Minibinder design against a Chloroflexota cupin type-2 domain-containing protein

Target sequence: MKVQNYRQVKNIIAGSGVTMRVVAGPAEKAPNFVMRVFEIEKGSATPLHTHPWEHEIFIVSGKGVVRGAGRESPLQEGDAVTVLPGEQHSFLNTGRDIFRLICVVPLVDGKMPGMPARD

Starting minibinder: SEEVEELLRKLRELREVARENGFERKLRVIESMIEYLEEEGDDVEDFILWYLFILGDQLVREAEREIRRRQ

Here is the predicted structure of the unmutated complex.
Amino acid sequence: MKVQNYRQVKNIIAGSGVTMRVVAGPAEKAPNFVMRVFEIEKGSATPLHTHPWEHEIFIVSGKGVVRGAGRESPLQEGDAVTVLPGEQHSFLNTGRDIFRLICVVPLVDGKMPGMPARD
Amino acid sequence: SEEVEELLRKLRELREVARENGFERKLRVIESMIEYLEEEGDDVEDFILWYLFILGDQLVREAEREIRRRQ
């Protein structure tokens, strides 16, 4: 059993005004999921992209939207978001405070299923 | 790894483009990505490396759009 506060986890730059911390996953010898904490500054957004695995997302604090495929849905503290495999998505902070979310993605045999081509 | 070296090469080229064009916000992100990859080397986990490739692609597209707008 390992307990750590996300503020103590290495903060990785994940975009202009976007950071990511990997708070649970392979480094803790957890085989099935990766849990990440994203923090998105006012007016900033995660990259718009697709991939062949799902996200399960919980909004910890702040306000924003999830965008993709010509759609936009408002998000607030306590909302849960399912992004299905292949769904285009980006998370944008539309509020005044930090937009913080938990993102869980699956692993198969310790790896992300069907890593997409990067070209 | 080959993938880490490939991403580093791409980011170093993009860093020079950002410097030449004064893209200060992009430059800070690019430099942070380079520093992370140089520090972690082959210890970079696959899902992080994949994410950084996606971010790199976005930064290239954003830089190209901005250069075209200035023309």
């Amino acid at each position: 059993m390992k307990v750590q506060n996300y503020r103590q986890v290495k903060n990785i730059i994940a975009g202009s005004g976007v950071t990511m911390r990997v708070v649970a996953g392979p480094a803790e010898k957890a085989p099935n999921f990766v849990m990440r904490v994203f923090e998105i500054e006012k007016g900033s957004a995660t990259p718009l992209h697709t991939h062949p695995w799902e996200h399960e997302i919980f909004i910890v604090s702040g306000k924003g939207v999830v965008r993709g495929a010509g759609r936009e849905s408002p998000l607030q503290e306590g909302d849960a978001v399912t992004v299905l495999p292949g769904e285009q998505h980006s998370f944008l902070n539309t509020g005044r405070d930090i937009f913080r979310l938990i993102c869980v993605v699956p692993l198969v045999d310790g790896k992300m299923p069907g890593m997409p081509a990067r070209d | 790894s080959e993938e880490v070296e490939e991403l580093l090469r791409k980011l170093r080229e993009l860093r020079e483009v950002a410097r030449e064009n004064g893209f200060e916000r992009k430059l800070r992100v690019i430099e942070s990505m380079i520093e992370y990859l140089e520090e972690e080397g082959d210890d970079v986990e696959d899902f992080i490396l994949w994410y950084l490739f996606i971010l790199g692609d976005q930064l290239v597209r954003e830089a190209e759009r901005e250069i075209r707008r200035r023309q």

All structures and binding changes here were predicted by a model, not measured in the lab.

Trial 1. Y51->T made the starting design far less likely to bind, by the model. In the binder's third helix, Y51 had packed against target A14, M20, F38 and P47 and hydrogen-bonded to the A14 backbone. The mutant could not be placed reliably, perhaps because threonine is too small and polar for this largely hydrophobic patch.

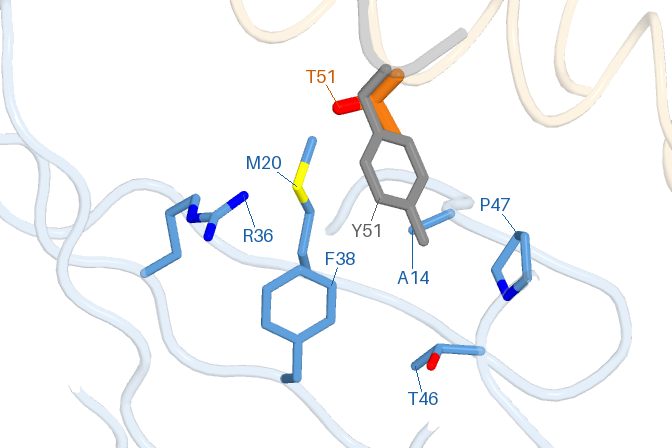
Y51->T near target A14, M20 and F38, with the old side chain gray, the new one orange and target residues blue. Dashes in these pictures mark polar contacts in a single prediction; the text counts only contacts that most of the models share.

Trial 2. V29->M with D57->Q was predicted to weaken binding. V29, in the second helix, had rested on target I13, G15 and S16, while D57 in the third had no stable contact. The binding position became uncertain. Methionine may be too long to lie against that stretch, although neither mutation was tested alone.

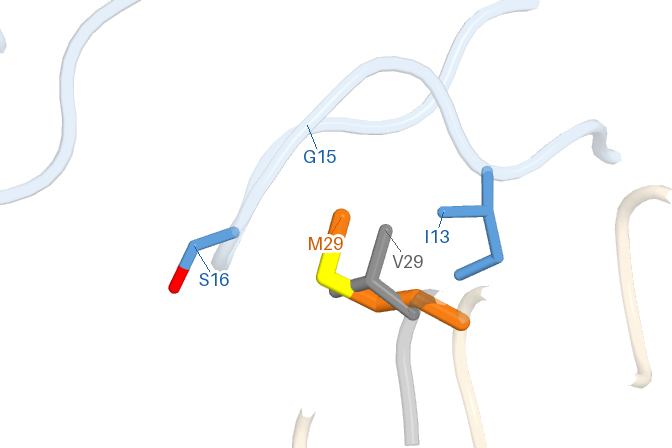
V29->M beside target I13, G15 and S16.

Trial 3. E6->W with V29->E came out far behind in the prediction. E6, in the first helix, had only grazed target R118, and the model found no convincing placement for the double mutant. Burying a charge where V29 had met target I13 and G15 is a plausible cost, but the tryptophan could share the blame.

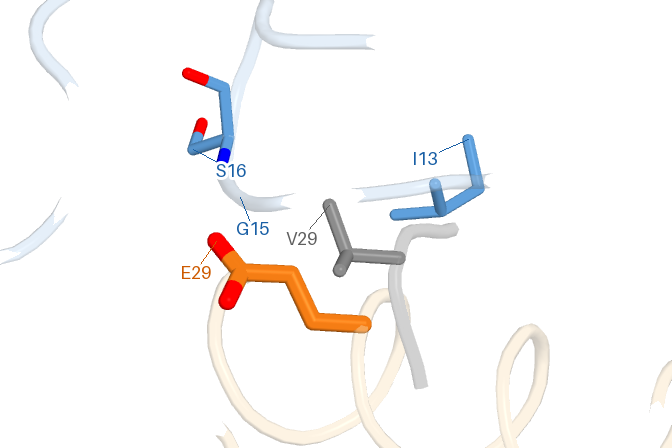
V29->E beside target I13, G15 and S16.

Trial 4. L55->K was expected to give a much weaker binder. L55, in the third helix, had lain against target A14 and G15, and the lysine version had no well-defined binding position. A long, charged side chain probably finds neither room nor a counter-charge so close to the target backbone.

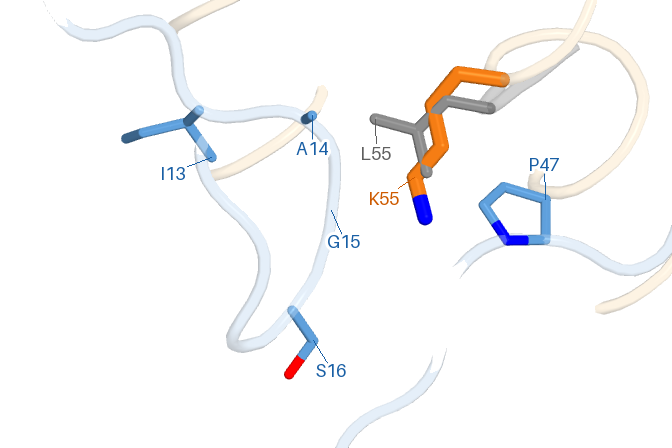
L55->K near target A14, G15 and S16.

Trial 5. With L52->W, the design was predicted to bind more weakly. The third-helix leucine had only brushed target I13, whereas tryptophan packed on I12 and hydrogen-bonded to the I13 backbone. However, binder V29 lost target G15, binder E39 lost its salt bridge to target K10, and binder I48 moved from target V22 to I12. The large ring seems to have gained its contacts at its neighbors' expense.

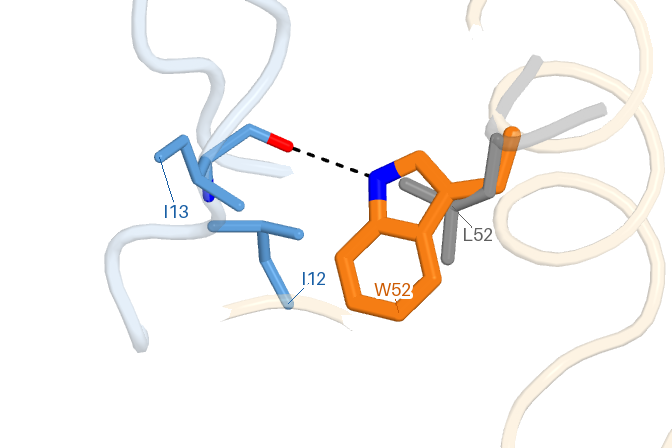
L52->W next to target I12 and I13.

Trial 6. L52->P was predicted to weaken binding sharply, and no dependable complex emerged. The leucine's contact with target I13 had been marginal, so the likelier cause is that proline disrupted the third helix, which carries much of the interface. The starting sequence remained the working design.

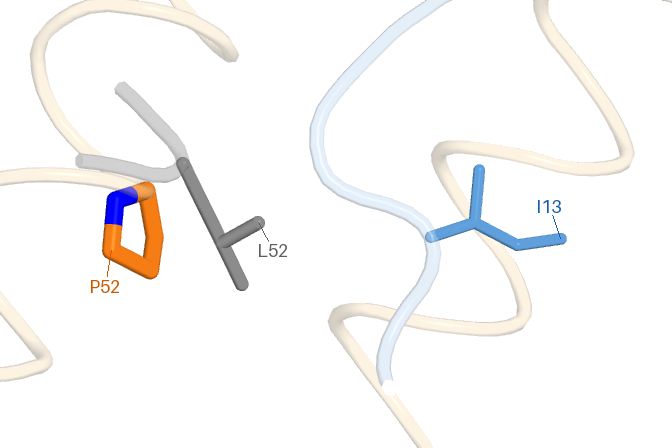
L52->P next to target I13.

Trial 7. I48->V with W50->H came out ahead in the prediction and became the working design. Both lie in the third helix. I48 had packed on target V22, while valine only lightly touched I12, M20 and V22. W50 had covered target H49, H51, W53, M115 and P116, while histidine met W53, M112 and P116. Smaller side chains may have let the helix settle better, but neither mutation can be credited separately.

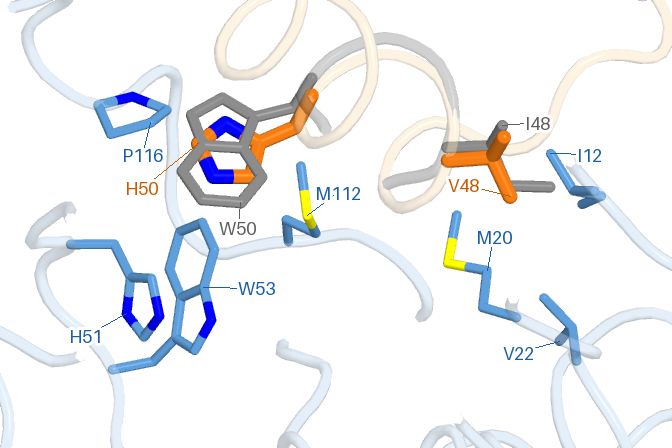
W50->H and I48->V among target I12, M20, V22, W53, M112 and P116.

Trial 8. L55->S was predicted to strengthen binding and was carried forward. Serine replaced leucine's packing on target A14 and G15 with a hydrogen bond to the A14 backbone, and binder M33 came to rest on A14. Binder Y51 lost its own hydrogen bond to that backbone, R25 lost one to target S16, and V29 left target I13. Given the lysine result, this spot appears to suit a short, uncharged hydrogen-bonding group.

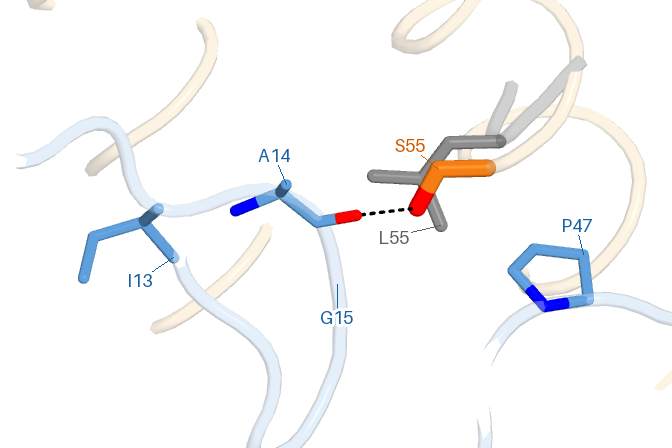
L55->S near target A14 and G15.

Trial 9. L52->Y left the design less likely to bind, by the model, and was dropped. Leucine had by now been packing on target A14. Tyrosine instead lay on I12 and I13 and hydrogen-bonded to the I13 backbone. Binder V48 gained target M20, but binder M33 lost A14. As with tryptophan, an aromatic ring here apparently disturbed the surrounding fit.

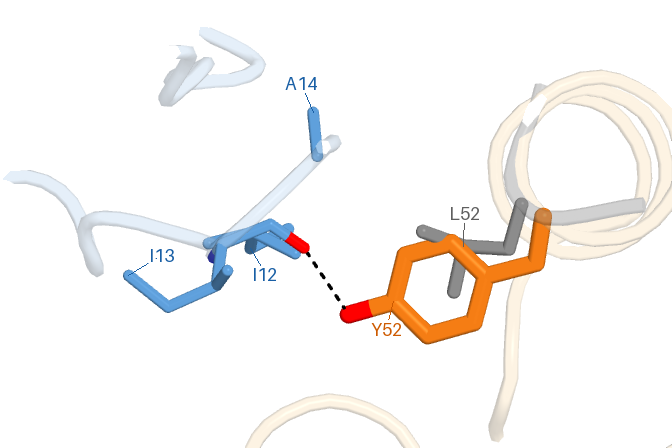
L52->Y beside target I12, I13 and A14.

Trial 10. M33->T came out far behind the working design in the prediction. The second-helix methionine had packed on target A14, whereas threonine met I12 and hydrogen-bonded to the I13 backbone. The binder shifted: its S32 traded packing on target I13 for a hydrogen bond to the N11 backbone, V29 moved from target G15 to I13 and T19, and E3 lost target R118. The polar side chain may have favored a poorer alignment along this strand.

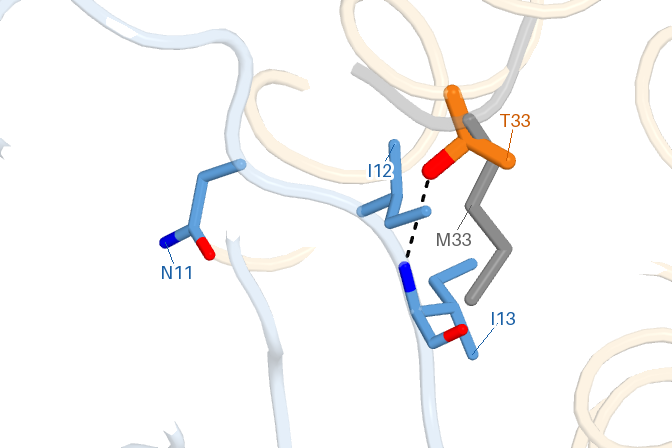
M33->T near target N11, I12 and I13, with the old binder laid onto the new pose.

Trial 11. Y51->I left predicted binding about the same and was not kept. Isoleucine retained target A14 and M20 but lost F38. The backbone of binder F47 gained a hydrogen bond to target R36 and V48 reached target M20, while H50 lost target M115. A sizeable hydrophobic side chain thus seemed sufficient here, although the contrast with threonine spans different working designs.

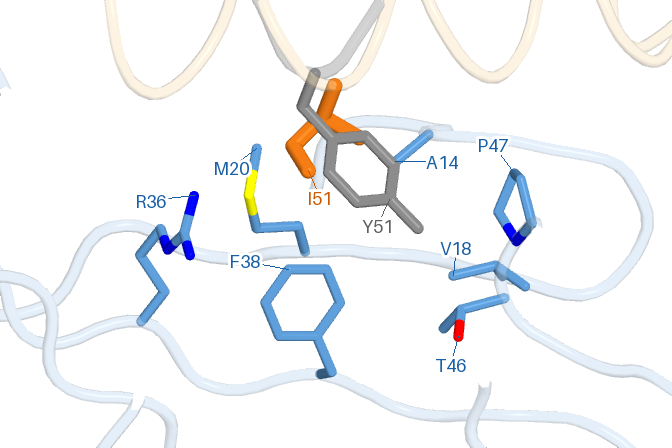
Y51->I near target A14, M20, R36 and F38.

Trial 12. H50->T made no clear difference in the prediction, so histidine stayed. It had been packing on target W53, M112 and M115, and threonine kept only W53, while binder F47 picked up target L107. The two methionine contacts were apparently dispensable or compensated.

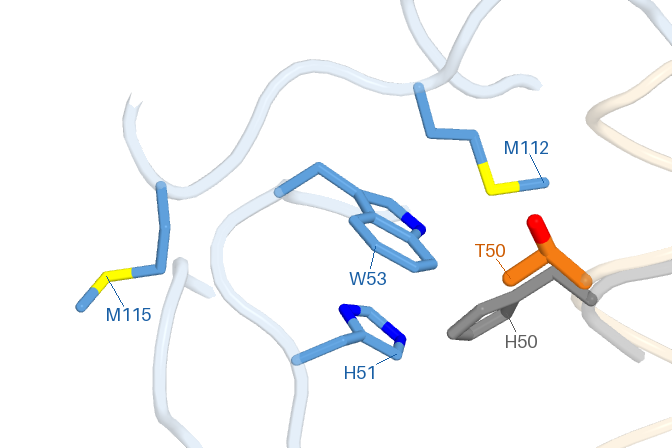
H50->T beside target W53, M112 and M115.

Trial 13. With E2->Q, the design was expected to bind about as well as before, and the mutation was set aside. E2, at the start of the first helix, had touched target D119, while glutamine had no lasting partner. Removing one of two neighboring negative charges might have helped, but these chain ends probably contribute little.

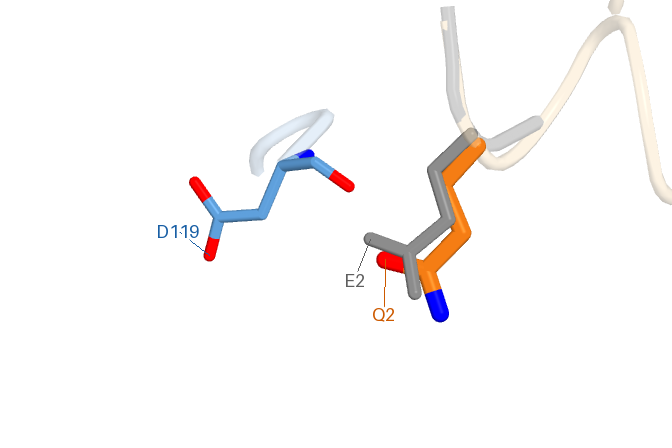
E2->Q near target D119.

Trial 14. M33->I with Y51->I came out level in the prediction, leaving the working design unchanged. Position 33 gave up target A14 and just skimmed I13, and I51 packed only on target M20. As in trial 11, the binder's F47 backbone bonded to target R36 and V48 reached M20. Since Y51->I alone was neutral, isoleucine seemed tolerable at 33, suggesting that threonine's problem was polarity more than branching.

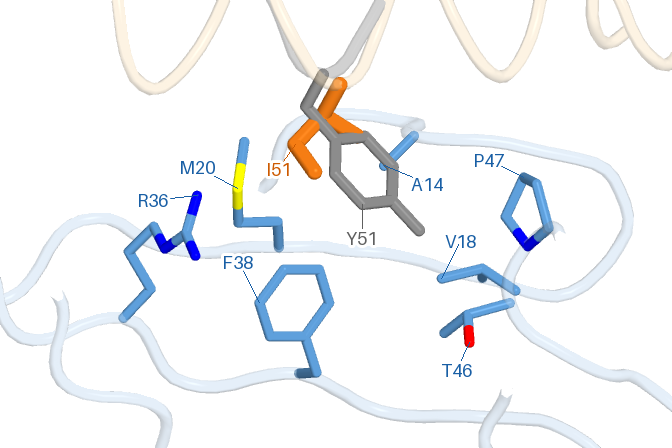
Y51->I near target A14, M20, R36 and F38.

Trial 15. E40->G with Y51->H was predicted to weaken binding greatly. Glycine removed a salt bridge from the second helix to target K10. Histidine kept tyrosine's packing on target A14, M20 and F38 and added a hydrogen bond to the A14 backbone, while binder V48 and F53 gained target M20 and R118, respectively. The lost salt bridge, glycine's poor helix propensity or a more polar ring at 51 could each be responsible.

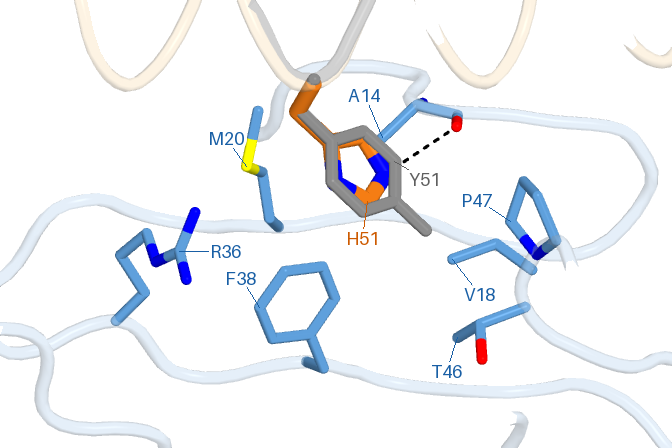
Y51->H near target A14, M20 and F38.

Trial 16. With F47->V, the design was predicted to bind more tightly, and this became the working design. The third-helix phenylalanine had packed on target V22, P26, V34 and M112. Valine kept V34 and M112, gave up the other two and added R36, while binder V48 gained target M20. The smaller hydrophobic group probably let the helix sit more snugly against the target's strands.

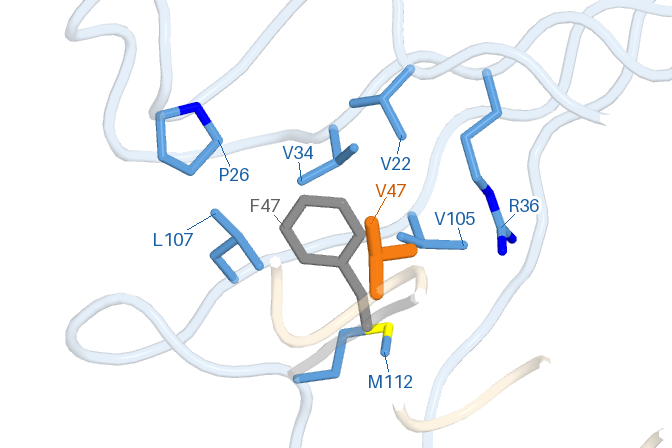
F47->V among target V22, P26, V34, R36 and M112.

Trial 17. E3->R with E39->D left the design about as likely to bind, by the model, and was not adopted. In the first helix, E3 had packed on target R118, while arginine put a like charge beside it and touched D119. In the second, the shorter aspartate lost E39's salt bridge to target K10. Neither original contact seemed essential, though the mutations could have offset each other.

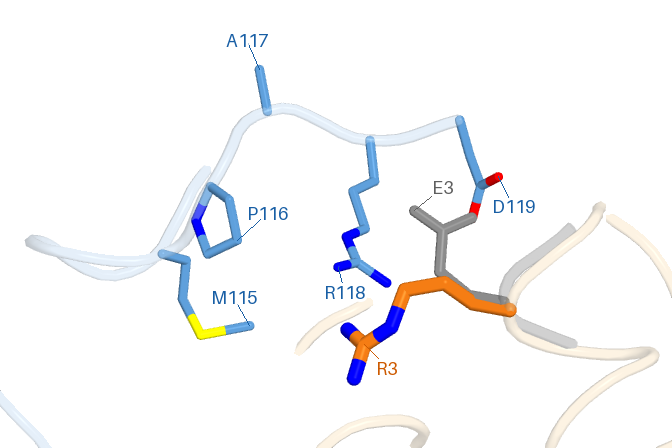
E3->R near target R118 and D119.

The best design overall came from trial 16 and carried F47->V, I48->V, W50->H and L55->S. It was predicted to bind far more tightly than the starting design, with a confidently modelled interface.

Final minibinder: SEEVEELLRKLRELREVARENGFERKLRVIESMIEYLEEEGDDVEDVVLHYLFISGDQLVREAEREIRRRQ

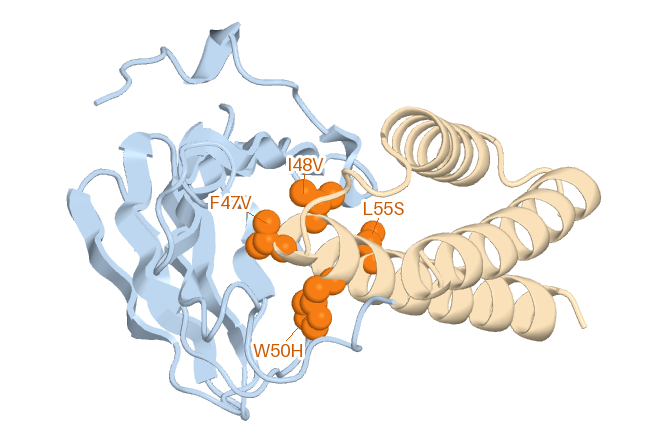
The final complex, with the target pale blue, the binder pale orange and side chains that differ from the start as orange spheres.

The predictions favor a third helix with modest side chains at the interface, since every retained mutation made one smaller. Binder V47 meets target V34, R36 and M112, V48 meets I12 and M20, and histidine at 50 lies on W53, where threonine does about as well. Position 51 appears to need hydrophobic bulk, tyrosine or isoleucine, against target A14 and M20. Binder I54 and Q58, which were never varied, rest on target P47.

Along target I12 to S16, the predictions favor serine at binder position 55 to hydrogen-bond with the A14 backbone, leucine at 52, and methionine or isoleucine at 33. Valine at 29 and glutamate at 40, which pairs with target K10, are prudent to keep, though they were only changed alongside other residues. The first helix's contacts seem to matter little. The substitutions to avoid are tryptophan, tyrosine or proline at 52, lysine at 55, and threonine at 33 or 51. Added hydrogen bonds to the target backbone did not reliably improve predicted binding, so each is best judged with its effect on the surrounding fit.